# Single-residue swaps in a minibinder for a Flavobacterium lipocalin-like protein

## Starting design

The starting design was a 66-residue minibinder that met its target, a lipocalin-like protein from Flavobacterium, through two helices and the loop between them. All structures and binding effects described here were computed, and none was measured.

Target sequence: MKKITLNLIIILLLQSCNENKTIKYLKLNDNQTLKKGEWLSSTDSLAGISIRENKIAFFKKMVFNSEDICGFSIIDSIHKNDNSEKKIGMFLLVVKNKDTTKYKILKRSEKLLVIENKGTTETYKFWR

Starting binder sequence: SDEDKLVEQNARERADMMSYEFLQFNLRKFRRLYRKLKASPDASPENIRHTKIVVEVLEEAIKEAQ

Predicted complex (target, then binder):
């Protein structure tokens, strides 16, 4: 009984590792960007993000500083096996110098962006 | 001065990010600030000069966006 229980735990751990048939990778989504212009926070209409090309700036009081201008990219998280490829997540990467901030994109459309970081959700609406 | 050039460069970097509508909003904001500083007996000449630089950069950027 005790020996069988230990072997069962080891078998379960090996079965978890045996899911190596699923390859997990990140793919740059170069067809996906954010509409250029300003997106305003749903909770503070004077806060938001400014988007142009591959640059993003988070602002408050309708202003940002030069040091707030960061690079960004959109990344898909992909699980691939023999028969299928499944997108399991989408992320906004914001890069400044050597620092990278990763936001989970919960919703994205022409006029709405919902992102999450460290349990905090932010909603932005395209301005104009 | 070197500081004036830095203020101008930073203002240009910000303006290059902004939409036409956002430029217009910021121009109104900084024009108001400039007028307030000029009317204030306590405002430093450097702050007044730097704010004028920001206003001029925004005016130029708006002309370029038209």

In binder helix 1, N10 and E13 hydrogen-bonded to target S66, R14 lay against target F64 and N65, and M17 nestled among target S50, I51, K55, I56, F64 and I69. Binder loop residue S19 hydrogen-bonded to target E38. In helix 2, F22 touched target E38, F59, M62, F64 and W127, while N26 and K29 bonded to the backbone of target M62 and K61.

Each trial made one swap in the incumbent, the best design up to that point.

## Trial 1: N10K

N10K, in helix 1, was predicted to bind better than the start and became the incumbent. Lysine lost asparagine's backbone hydrogen bond to target S66 but stayed against that residue and formed a salt bridge with target E67. The new charge pair probably explained the gain.

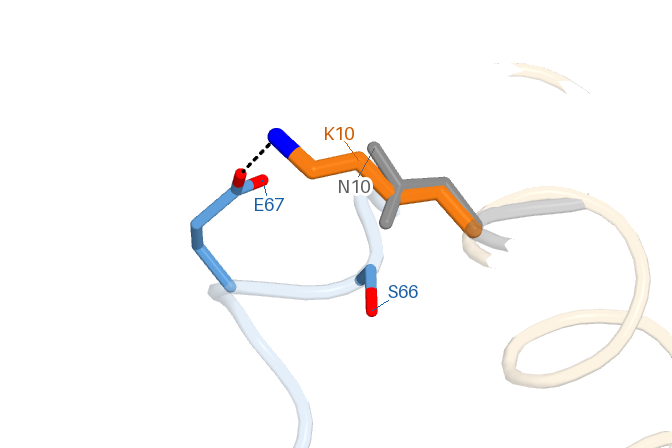
N10K beside target S66 and E67, with the old side chain in gray, the new in orange and target residues in blue. The close-ups each come from a single predicted structure, whose polar contacts are dashed; the text goes by what most predictions agree on, which may be fewer bonds.

## Trial 2: R14L

With R14L, the modelled interface deteriorated sharply. Arginine had run along target F64, N65 and S66, whereas the leucine variant could not be placed reliably. A short, nonpolar side chain may have been ill-suited to this partly polar stretch.

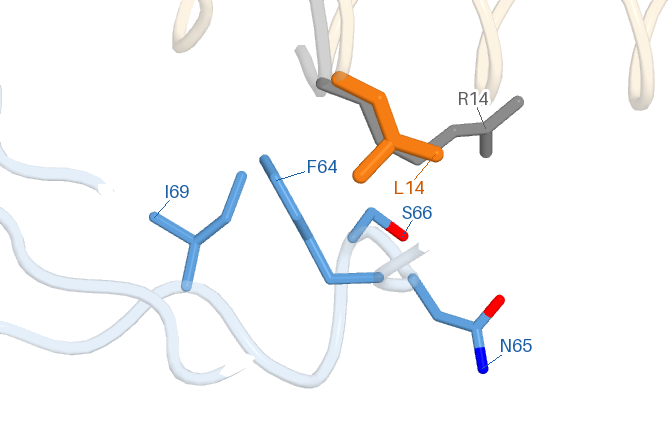
R14L with target F64, N65, S66 and I69.

## Trial 3: E21F

E21F, in helix 2, scored level with the incumbent and was not adopted. Phenylalanine rested on target W127 as glutamate had, and binder K29 gained contact with target V63. An aromatic partner for the tryptophan offered no apparent advantage.

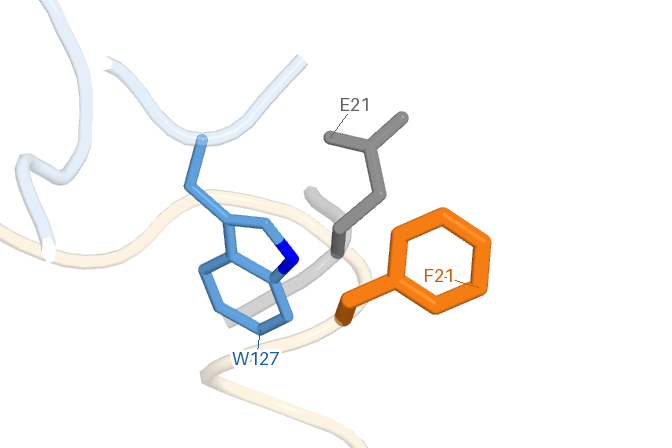
E21F next to target W127.

## Trial 4: K10R

K10R left predicted binding essentially unchanged, so lysine stayed. Arginine kept the S66 contact and the E67 salt bridge, and added a backbone hydrogen bond to S66. Either long, positive side chain seemed able to serve the target's glutamate.

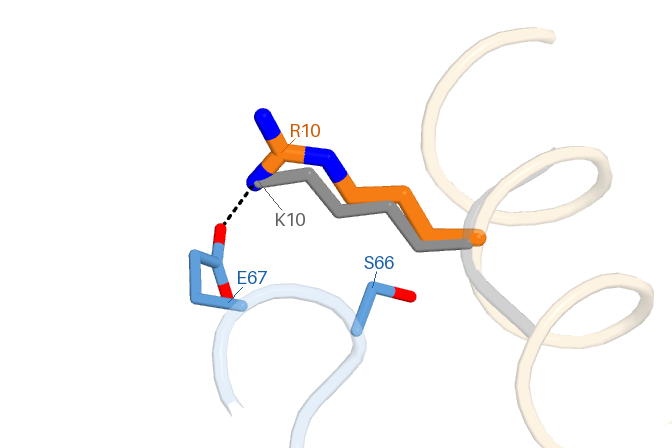
K10R near target S66 and E67.

## Trial 5: F22L

F22L, in helix 2, gave a better predicted binder and was carried forward with N10K. Leucine retained target E38, M62 and W127 but gave up F59 and F64. Meanwhile, binder F25 reached target L46, and binder K29 reached target V63. The smaller hydrophobic side chain may have let the helix settle more favorably.

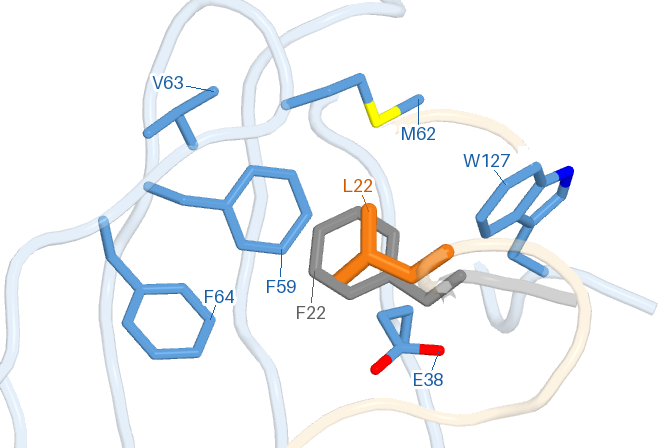
F22L among target E38, F59, M62, V63, F64 and W127.

## Trial 6: F25Y

The modelled interface held steady with F25Y, which was set aside. Both rings lay against target L46 and M62 from helix 2, and tyrosine's hydroxyl made no new bond to the target.

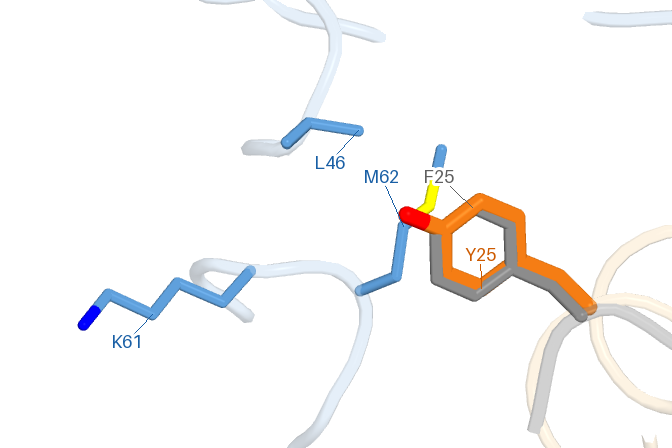
F25Y with target L46, K61 and M62.

## Trial 7: N26K

N26K, also in helix 2, scored below the incumbent. Lysine preserved the hydrogen bond to the backbone of target M62, but binder K10, L22 and F25 lost contact with target S66, M62 and L46, respectively. Accommodating the longer side chain may have displaced the binder.

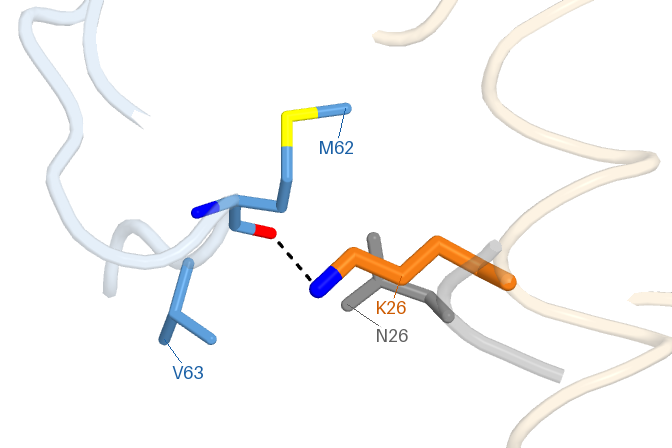
N26K beside target M62 and V63.

## Trial 8: E21V

E21V was predicted to bind worse. Glutamate had touched target W127 and R128 in this incumbent, while valine reached only W127. Binder L22 also lost W127, although binder R14 and M18 gained contacts. Since phenylalanine had been tolerated, valine's short, branched shape, unfavorable in helices, was a likelier cause than the lost charge.

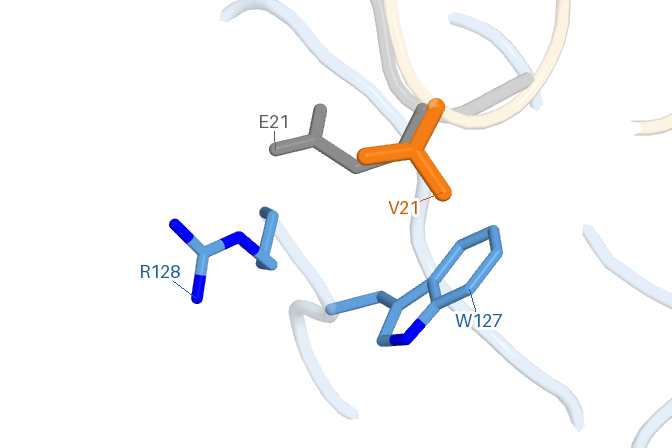
E21V with target W127 and R128.

## Trial 9: R14Q

R14Q produced a poorer predicted binder. Glutamine kept arginine's contacts with target F64 and N65, and added hydrogen bonds to the F64 backbone and to S66. However, binder K10 no longer leaned on S66, and binder K29 lost V63. The extra bonds apparently did not compensate for removing arginine.

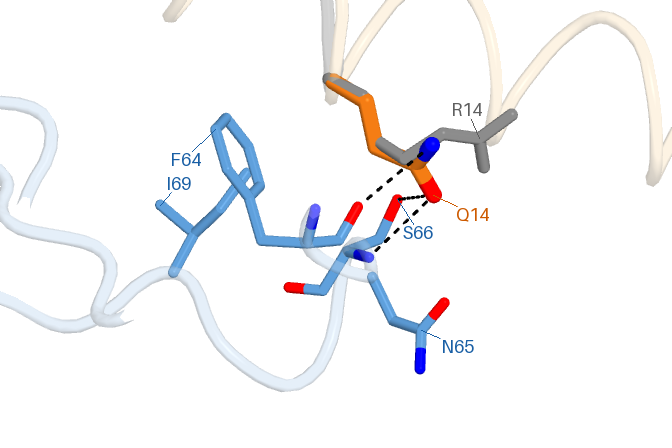
Position 14 swapped to glutamine, with target F64, N65, S66 and I69.

## Trial 10: R14K

R14K scored far below the incumbent. Lysine met target F64 and N65 just as arginine had, and the only loss was binder K29's hydrogen bond to the backbone of target K61. The contacts did not account for so large a drop. All three replacements had fared poorly, suggesting that arginine's flat guanidinium group mattered beyond its charge.

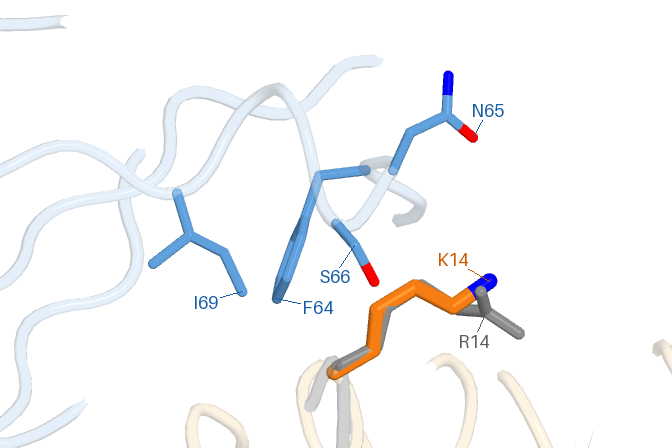
R14K alongside target F64, N65, S66 and I69.

## Trial 11: E21M

Predicted binding was about the same with E21M, and glutamate was retained. Methionine preserved the contacts with target W127 and R128. Together with the phenylalanine and valine results, this suggested that the position needed reach more than a particular polarity.

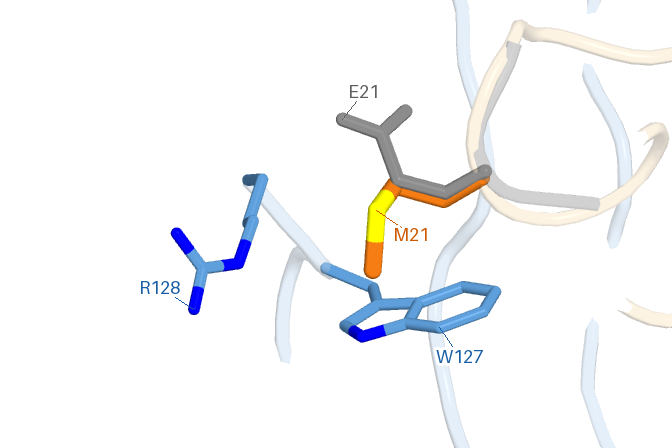
E21M beside target W127 and R128.

## Trial 12: L22V

L22V was predicted to bind much worse. Valine kept target E38 but lost M62 and W127. Elsewhere, binder E13 and D16 lost their hydrogen bonds to target S66 and R52, amid other shifts that included a new salt bridge from binder E21 to target R128. Valine was probably too short to span the hydrophobic site.

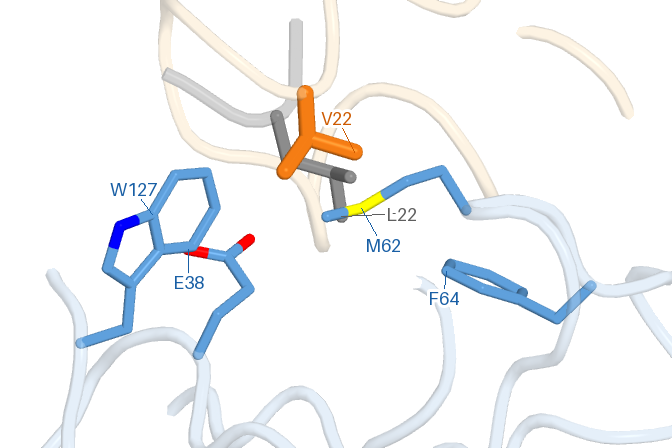
L22V with target E38, M62, F64 and W127.

## Trial 13: L22R

The modelled interface deteriorated severely with L22R. No trustworthy arrangement emerged to compare with leucine's contacts at target E38, M62 and W127. Despite the nearby glutamate, a charged group was probably costly in such nonpolar surroundings.

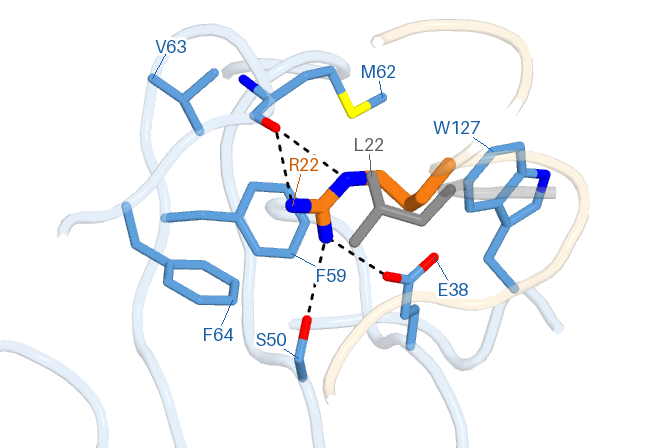
L22R amid target E38, S50, F59, M62, V63, F64 and W127.

## Trial 14: K10Y

K10Y scored below the incumbent. Tyrosine kept the backbone hydrogen bond to target S66 that K10 made in this incumbent, but lost the close fit against S66 and the E67 salt bridge. This supported the inference that positive charge was what lysine and arginine contributed.

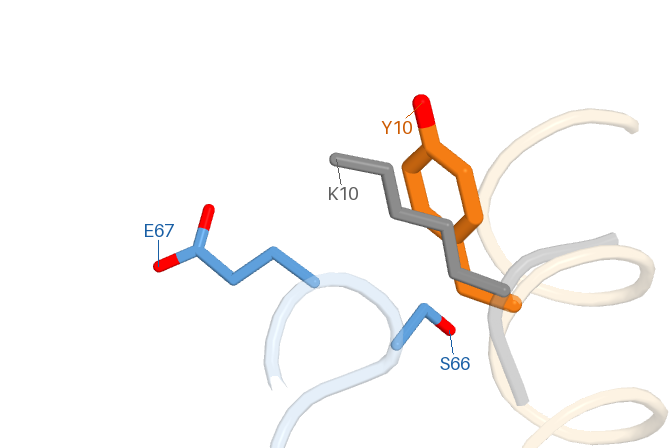
K10Y next to target S66 and E67.

## Trial 15: L22W

L22W was a poorer predicted binder. Tryptophan kept target E38 and M62, reached F59 and F64, and hydrogen-bonded to the M62 backbone. Yet it and binder E21 both lost W127, and binder K10 and D16 lost backbone hydrogen bonds. As with the original phenylalanine, a large ring seemed to fit less well than leucine despite touching more of the target.

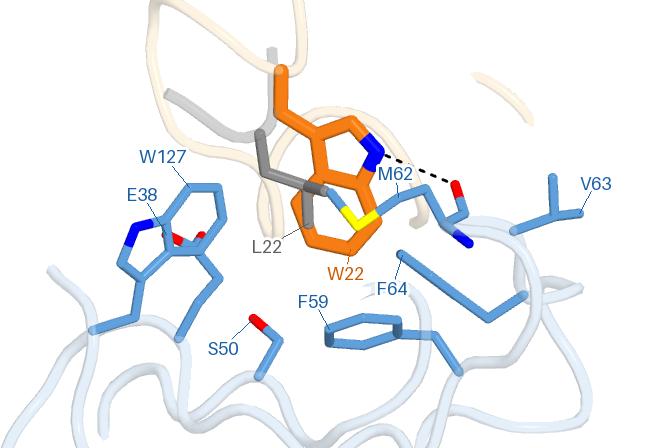
L22W among target E38, S50, F59, M62, V63, F64 and W127.

## Trial 16: S19Y

S19Y, in the binder's loop, was predicted to bind far worse. The backbone hydrogen bond to target E38 survived, but serine's side-chain bond to it was lost. Tyrosine instead lay against target G37, E38 and R52 and bonded to the I51 backbone, while binder L22 traded W127 for F59. The ring may have been too bulky for a loop sitting so close to the target.

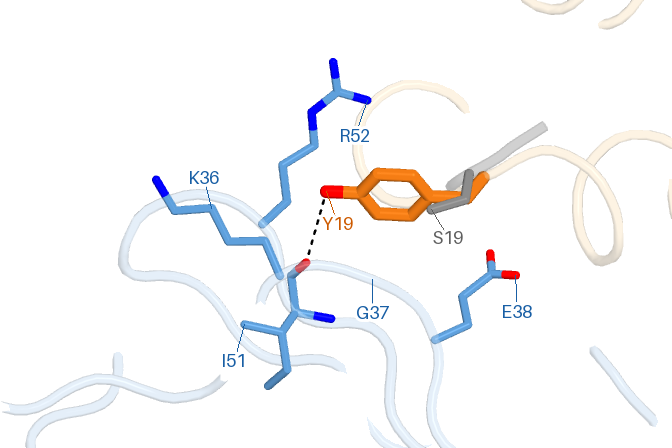
S19Y with target K36, G37, E38, I51 and R52.

## Trial 17: M17Y

M17Y, in helix 1, scored well below the incumbent, by a large margin, and yielded no dependable placement. Methionine had been enclosed by target S50, I51, R52, K55, I56, F64 and I69. A rigid ring with a polar tip probably could not follow the contours that the flexible side chain had filled.

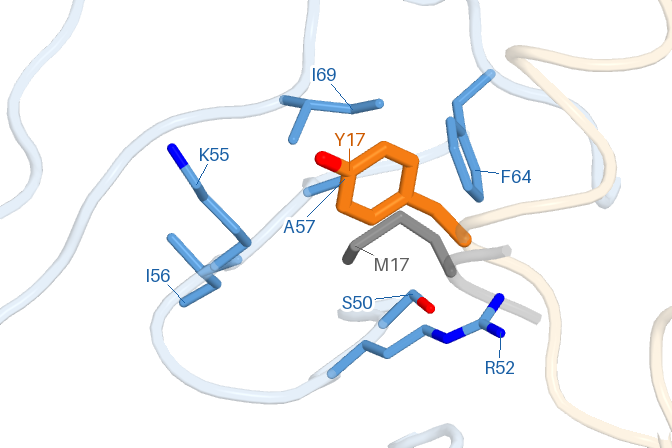
M17Y among target S50, R52, K55, I56, A57, F64 and I69.

## Final design

The best design combined N10K and F22L. It was predicted to bind better than the start, and its interface was modelled with confidence.

Final binder sequence: SDEDKLVEQKARERADMMSYELLQFNLRKFRRLYRKLKASPDASPENIRHTKIVVEVLEEAIKEAQ

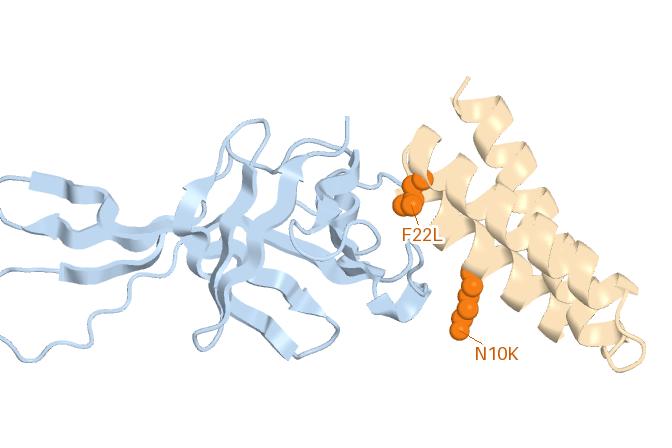
The final complex, with the target in pale blue, the binder in pale orange and the side chains changed by N10K and F22L as orange spheres.

## What the predictions favor

Binder positions 14, 17, 19 and 22 appeared to carry the interface. The predictions favored arginine at 14 against target F64 and N65, methionine at 17 in the pocket around target I51, I56, F64 and I69, and a small serine at 19 bonding to target E38. Only tyrosine was tested as an alternative at 17 and 19. Position 22 did best with leucine, a medium-sized hydrophobic residue spanning target E38, M62 and W127.

Around this core, the predictions favored lysine or arginine at 10, opposite target E67, and asparagine over lysine at 26, beside the target's M62 backbone. Position 21 accepted glutamate, methionine or phenylalanine against target W127, and position 25 took phenylalanine or tyrosine against target L46 and M62.

The swaps to avoid were tyrosine at 10, 17 or 19, valine at 21 or 22, arginine or a large ring at 22, and leucine, glutamine or even lysine at 14. Across these models, side chains of suitable size and charge appeared to matter more than additional contacts.